# A nanobody against a Rhizobium HTH luxR-type domain

The target is an HTH luxR-type domain-containing protein from an unclassified Rhizobium.

Target sequence: MPRDDLCPISKRNLEVINWLSHGKSAAETAEIMGISRFTVHRHIRTAMDRLGTSKAVSVVARALREGWIQ

Starting nanobody, numbered sequentially along the chain: DVQLVESGGGLVHPGGSLRLSCAASGRTFSTDLMGWFRQAPGKDREFVAAILLLLDDTYYADSVQGRFTISRDNDKNSVYLQMNSLKPEDTAVYYCAAARDPTGGEPESVYRYWGRGTQVTVSS

This is the structural model for those sequences.
Amino acid sequence: MPRDDLCPISKRNLEVINWLSHGKSAAETAEIMGISRFTVHRHIRTAMDRLGTSKAVSVVARALREGWIQ
Amino acid sequence: DVQLVESGGGLVHPGGSLRLSCAASGRTFSTDLMGWFRQAPGKDREFVAAILLLLDDTYYADSVQGRFTISRDNDKNSVYLQMNSLKPEDTAVYYCAAARDPTGGEPESVYRYWGRGTQVTVSS
Repeated sequence: MPRDDLCPISKRNLEVINWLSHGKSAAETAEIMGISRFTVHRHIRTAMDRLGTSKAVSVVARALREGWIQ
Repeated sequence: DVQLVESGGGLVHPGGSLRLSCAASGRTFSTDLMGWFRQAPGKDREFVAAILLLLDDTYYADSVQGRFTISRDNDKNSVYLQMNSLKPEDTAVYYCAAARDPTGGEPESVYRYWGRGTQVTVSS
């Protein structure tokens, strides 16, 4: 199911969510992506706001259900 | 709005330990960042430690790394600072602070809500 052009969150948001779904911490994700921990958390907050959820785990679950990440 | 109340300060000998608590009250939808700052007499207030609440991600000033541990109580919207191996240089008023948006995390200006502080004195 193609999701990129219908996905309501950004590609950078999805990169963060993808690393979290593979068990990486925020700190590990930040190192992998070459950004600060605070930026990682901003991506998560932005995704949560965009999807109307109150929990980071819900973003991951939604992204998996929608096929935006693997 | 969030109101923050610190407790647990006191007098301790060098090498000792203290645990500070910060209770957040009032109705909050999301406070993504909570942290601790300290101010010694005659010095600027400085960052000590913070926790990014979405994933419980913690970070510390170099001067306290390995000696202090920040943690939180998920049910009570409270954070703690366990301070071990205390030194006279740790003597300060310790302030709890909180921000809704964690962007930039260490600068004082990121934190919108502040407690009134609790005194920690490390002295022989």

Every structure and every effect on binding described here is a computer prediction, with nothing measured.

## CDR1 and CDR2

We begin with three replacements in the nanobody, S30I, L52K and L54H, and the design underperforms in silico. In the starting sequence, S30 hydrogen-bonds to target R45, L52 lies against target F38 and H41, and L54 against target H41, I44, R45 and M48. The variant has no reliable docked position. Putting polar side chains in place of two packed leucines is a plausible cause, though the three changes cannot be separated.

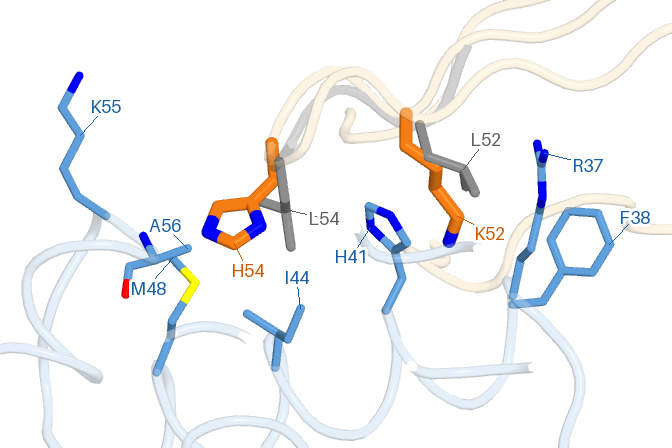
L54H and L52K overlaid on the parent's pose near target F38, H41, I44 and M48, with old side chains gray, new ones orange and target residues blue. In every panel, a dashed line is a polar contact in that particular model; the description keeps to bonds found in a majority of the models.

Next comes T58A in CDR2, which is predicted to stabilize the complex. The threonine's backbone hydrogen-bonds to target R37, while the alanine only grazes that residue, so the contacts do not explain the gain. This design becomes the parent sequence.

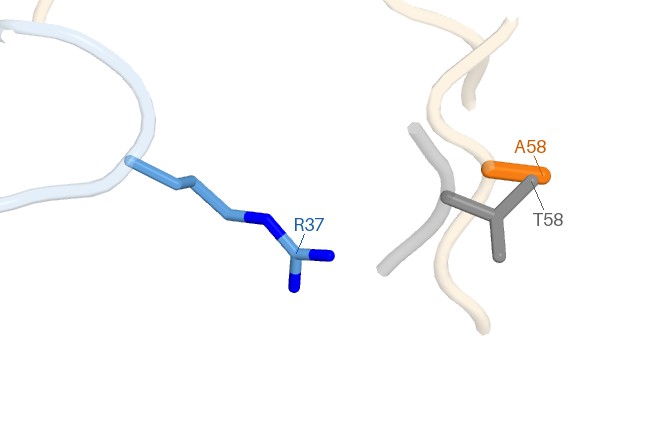
T58A beside target R37.

## The surface around target F38

With Y59L in CDR2 and G104D in CDR3, the modelled interface improves greatly. L59 rests on target R37 and F38, as the tyrosine did. D104 lies against F38, which the glycine hardly reached, and nearby binder P102 gains both packing and a backbone hydrogen bond with target R42. CDR3 seems better seated, although this design alone cannot divide the credit. Both replacements are carried forward.

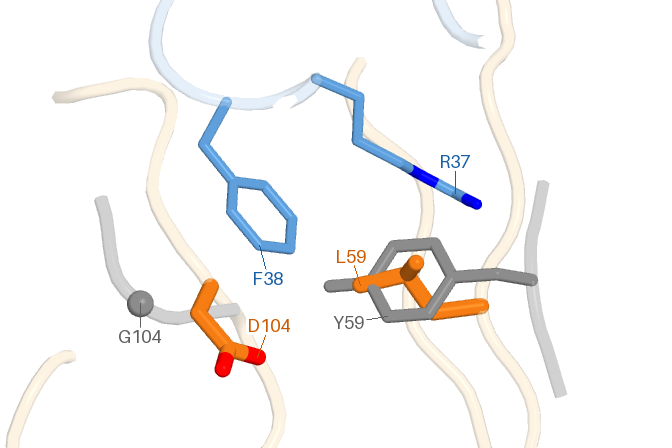
Y59L and G104D with target R37 and F38.

Now take L52K with T103A: the modelled interaction gets much weaker. The parent's T103 only brushes target F38 and R42, whereas L52 packs against F38 and H41, and the variant cannot be placed with confidence. The lysine is the likelier culprit, since it brings a positive charge to an arginine-rich surface, but it is never tried alone.

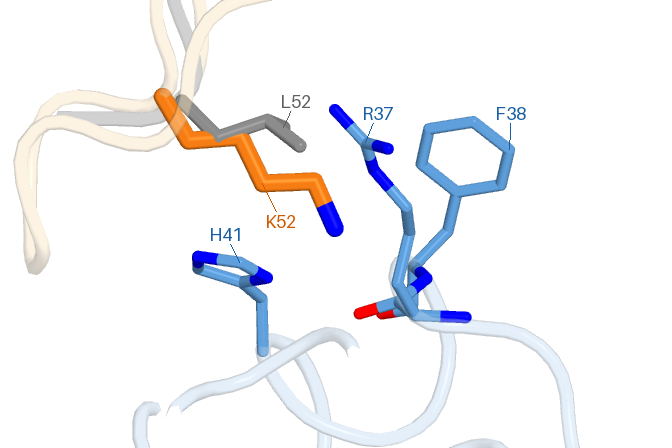
L52K overlaid on the parent's pose, with target R37, F38 and H41.

T103M on its own leaves predicted binding about the same. Methionine, like threonine, makes only glancing contact with target F38 and R42, so its extra length appears to find little to hold. The parent sequence stays as it is.

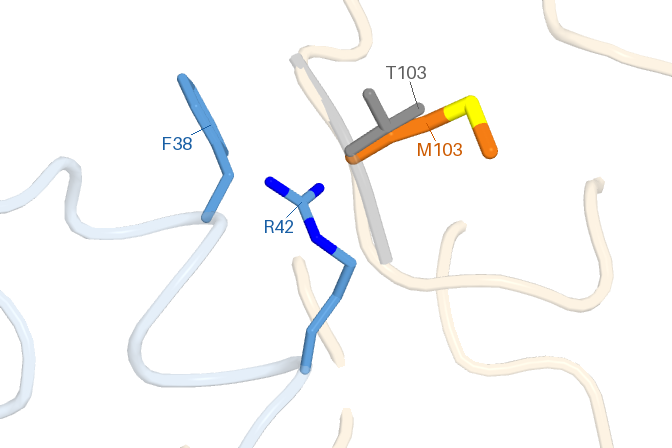
T103M near target F38 and R42.

## The patch around target I44

The replacement L54Y is predicted to destabilize the complex severely. The leucine sits against target I44, R45 and M48, and with tyrosine no dependable binding mode emerges. A rigid ring tipped with a hydroxyl probably fits poorly where a compact aliphatic side chain nestles against the helix.

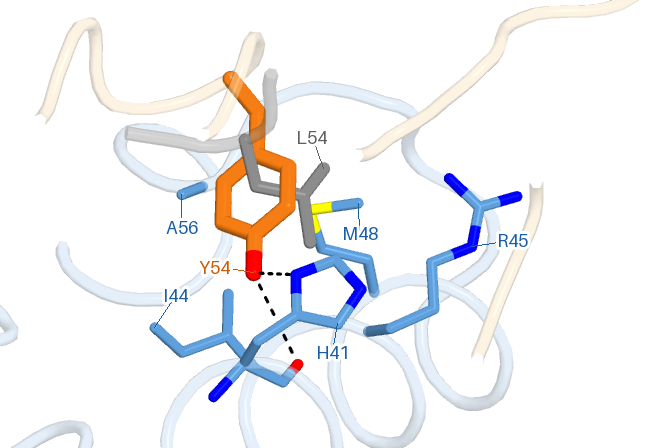
L54Y among target H41, I44, R45, M48 and A56.

One position along, L55V is predicted to diminish binding. The leucine reaches target L20, A26, H41 and I44, but the shorter valine keeps only A26. Other contacts shift too: binder D32, L52 and L54 gain some, while D57 and P102 lose target H41, and P102 loses its hydrogen bond to R42. Leucine's reach appears to matter, and we keep it.

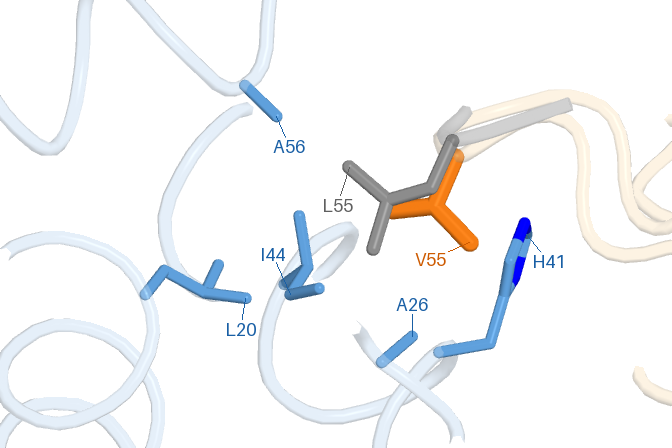
Binder L55V with target L20, A26, H41, I44 and A56.

## CDR3 and the helix from target R37 to M48

Returning position 104 to glycine, D104G, makes the modelled interface deteriorate sharply. Packing against target F38 fades to a light touch, and binder P102 loses its packing and hydrogen bond with target R42. These are the contacts that arrived with Y59L and G104D, so the aspartate now earns credit of its own. It may work partly by steadying a loop that glycine leaves flexible.

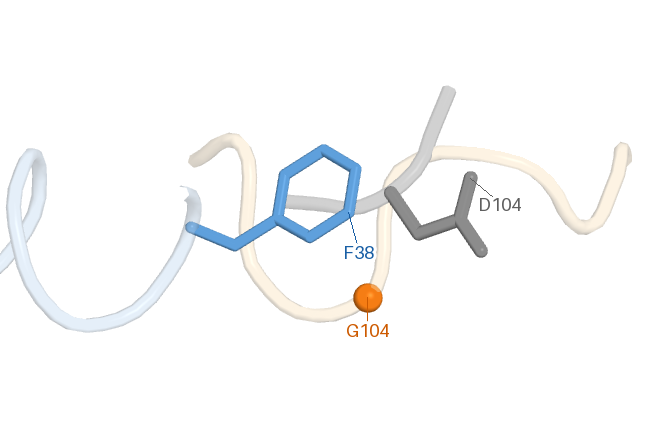
D104G next to target F38.

The next design combines L54I, T103M and E106R, and it outperforms the parent sequence in silico. I54 keeps target I44, R45 and M48 and adds H41, although binder L55 loses target L20. M103 still only skims F38 and R42, and R106 grazes F38, where the glutamate had no lasting contact. Since T103M was neutral alone, the gain probably comes from position 54, position 106 or both. All three enter the parent sequence.

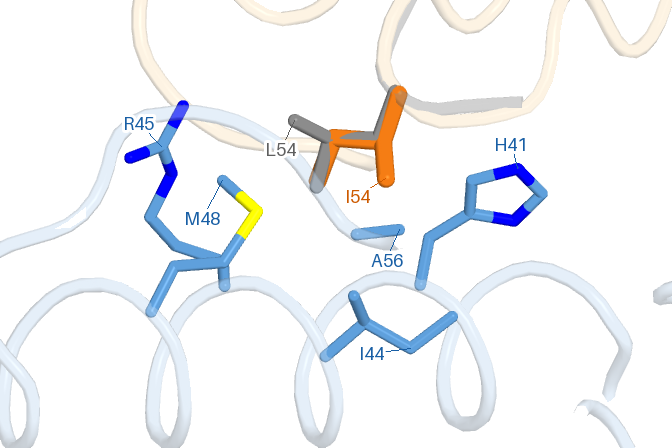
L54I against target H41, I44, R45, M48 and A56.

Combining D32G, I54Y and D104W is predicted to diminish binding drastically. The design gives up the salt bridge from D32 to target R45, puts a ring where I54 packs, and adds a bulky indole where D104 meets target F38. It finds no convincing pose. Tyrosine at 54 was very costly by itself, so we learn little about the other two.

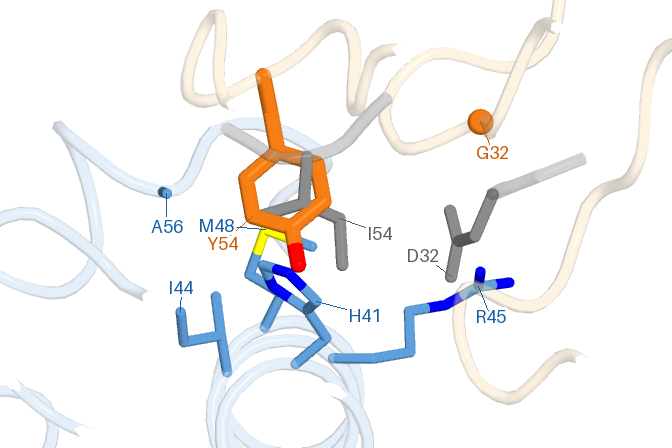
I54Y and D32G with target H41, I44, R45, M48 and A56.

With P102Q in CDR3, the modelled interaction becomes far weaker. Proline packs against target H41 and R42. Glutamine keeps H41 and makes a backbone hydrogen bond to R42 but no longer packs there, while binder L55 trades target I44 for L20. Proline's ring may supply a fit and a stiffness that a flexible side chain cannot.

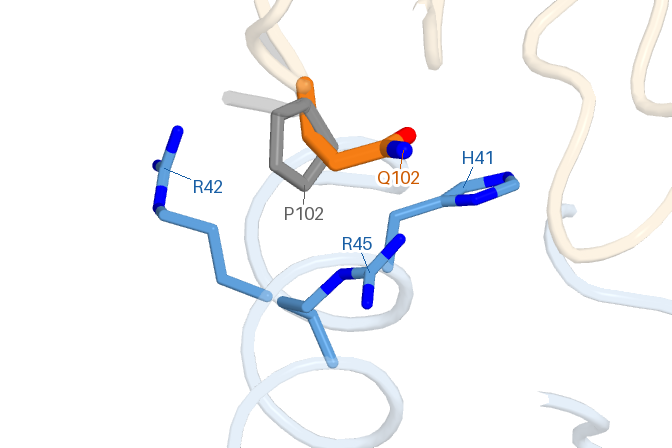
P102Q beside target H41, R42 and R45.

The pair D104S and R106F underperforms in silico. Serine still lies against target F38, as aspartate did, and F106 loses the arginine's faint contact with it. Such small differences do not readily explain the drop. The lost negative charge near a basic surface might contribute, but neither replacement is isolated.

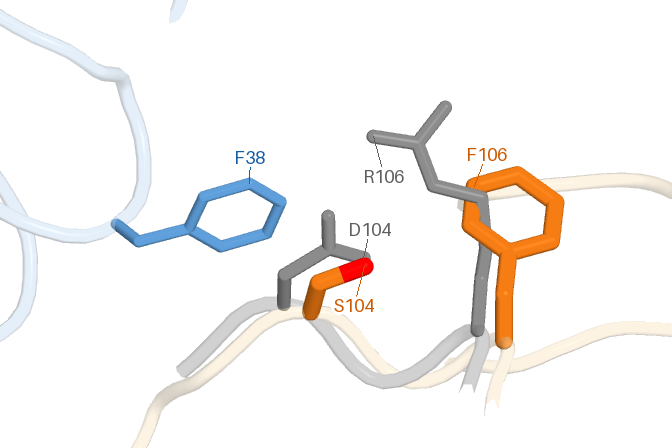
D104S and R106F near target F38.

Together, D32I, L52P and D57P are predicted to destabilize the complex heavily. In the parent, D32 and D57 form salt bridges with target R45 and R37, and L52 covers target F38 and H41. The variant has no trustworthy pose. Both acidic partners are gone and two prolines may distort CDR2, so several causes are plausible.

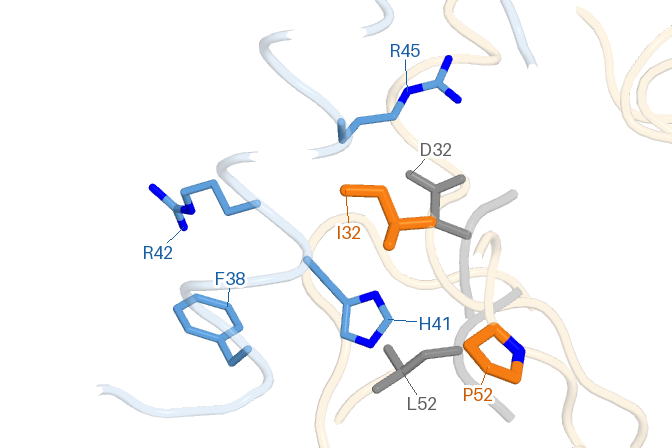
D32I and L52P with target F38, H41, R42 and R45.

When I54M is paired with M103E, the modelled interface deteriorates markedly. M54 meets the same four target residues as isoleucine, E103 turns a glancing contact into a salt bridge with target R42, and binder L55 regains target L20. The contacts do not account for this result, and a new salt bridge evidently does not guarantee a better design.

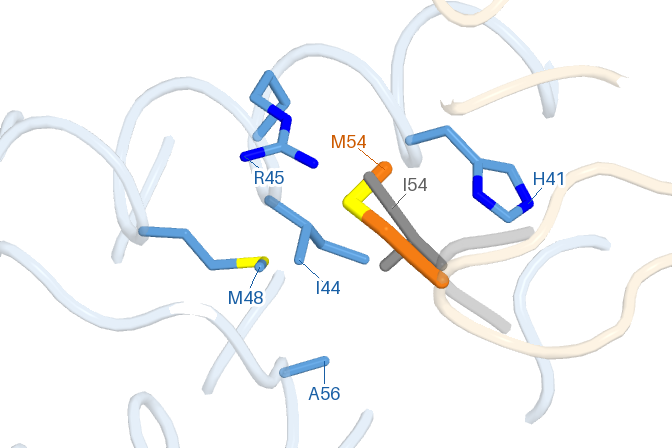
I54M among target H41, I44, R45, M48 and A56.

Back at position 102, P102F underperforms by a wide margin in silico. Phenylalanine keeps the packing on target H41 and R42, extends it to R45 and makes a backbone hydrogen bond to R42. It touches more and still fares worse, which, as with glutamine, suggests that proline's shape or backbone restraint is what counts.

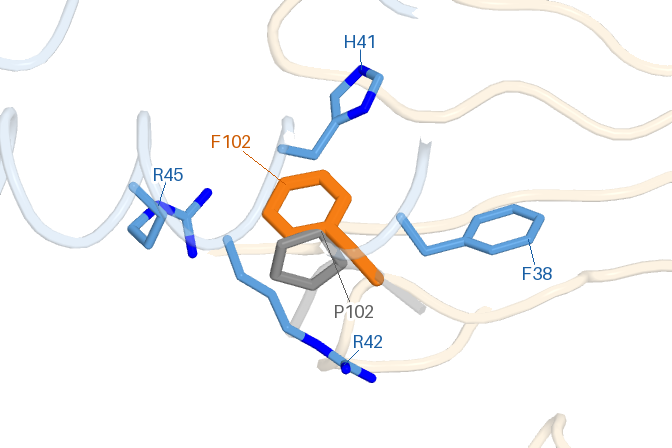
P102F with target F38, H41, R42 and R45.

With L55W, L59I and P102F, the modelled interaction gets very much weaker. The parent's L55 packs against target A26, H41 and I44, L59 against F38, and P102 against H41 and R42. For the variant, the docking is too uncertain to read. Tryptophan may crowd its site, but P102F alone already carries a large penalty.

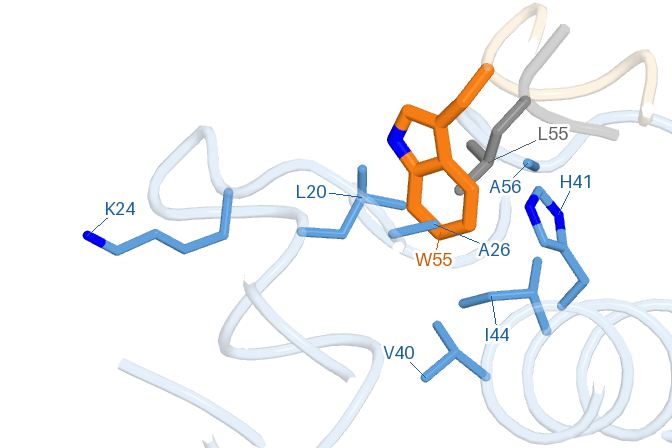
Binder L55W with target L20, K24, A26, V40, H41, I44 and A56.

P102V with R106G is predicted to diminish binding substantially. Valine makes a backbone hydrogen bond to target R42 but packs against F38 instead of H41 and R42, and binder D104 loses its own packing on F38. G106 grazes F38 much as arginine did. The result fits the other proline replacements, although the glycine could also loosen the loop.

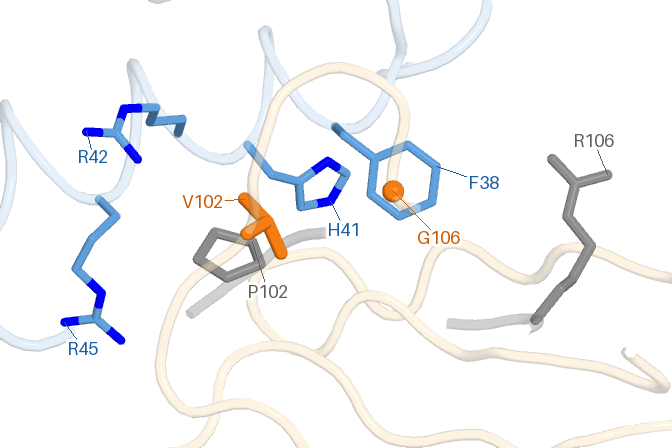
P102V and R106G near target F38, H41, R42 and R45.

Under M103L and D104I, the modelled interface deteriorates steeply. L103 now packs against target R42, but I104 hardly meets F38. Binder P102 shifts from H41 and R42 to F38, while binder D101 gains a backbone hydrogen bond to R42 and D57 gains packing on R37. CDR3 appears to rearrange, and the new contacts seem not to repay those lost.

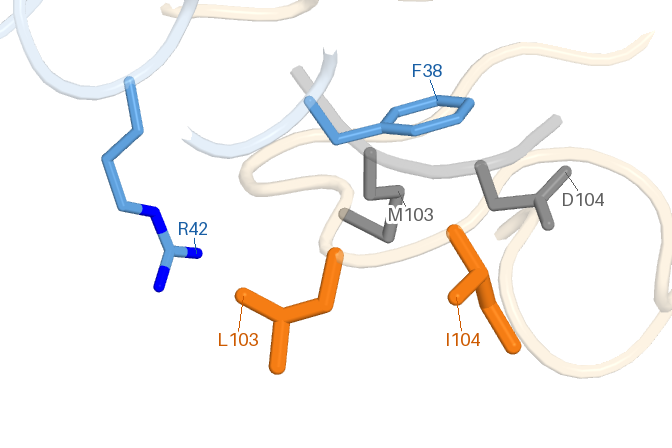
M103L and D104I with target F38 and R42.

## The whole interface

The best design overall carries L54I, T58A, Y59L, T103M, G104D and E106R. It far outperforms the starting nanobody in silico, and its interface is predicted with confidence.

Final sequence: DVQLVESGGGLVHPGGSLRLSCAASGRTFSTDLMGWFRQAPGKDREFVAAILLILDDALYADSVQGRFTISRDNDKNSVYLQMNSLKPEDTAVYYCAAARDPMDGRPESVYRYWGRGTQVTVSS

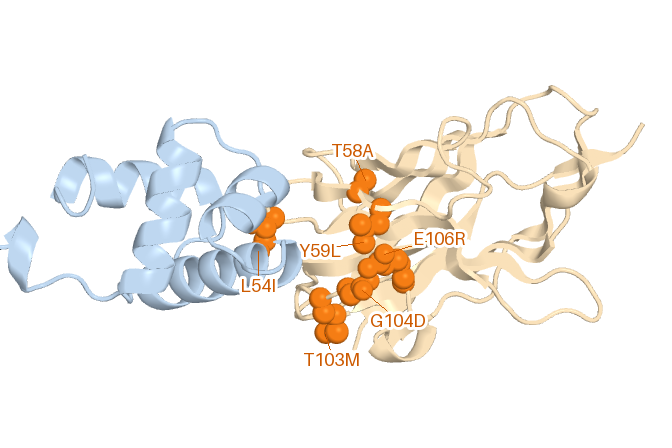
The final complex, with the target pale blue, the nanobody pale orange and side chains that differ from the start as orange spheres.

What does this target want from a binder? The predictions favor aliphatic side chains of moderate size in CDR2: L52 on target F38 and H41, isoleucine or leucine at 54 on the I44, R45 and M48 patch, L55 reaching A26, H41 and I44, and L59 on F38. In the best design, binder A58 makes a backbone hydrogen bond to target R37, and binder D32 and D57 pair with target R45 and R37, though neither aspartate is tested alone. In CDR3, the models favor P102 against target H41 and R42, and D104 against F38. Position 103 accepts threonine or methionine.

The predictions argue against tyrosine at 54, valine at 55, glycine at 104 and giving up the proline at 102. Lysine at 52 is also suspect, on evidence from combined replacements. Extra contacts alone are a poor guide, and the favored designs pair close-fitting side chains with a CDR3 that stays seated on target F38, H41 and R42.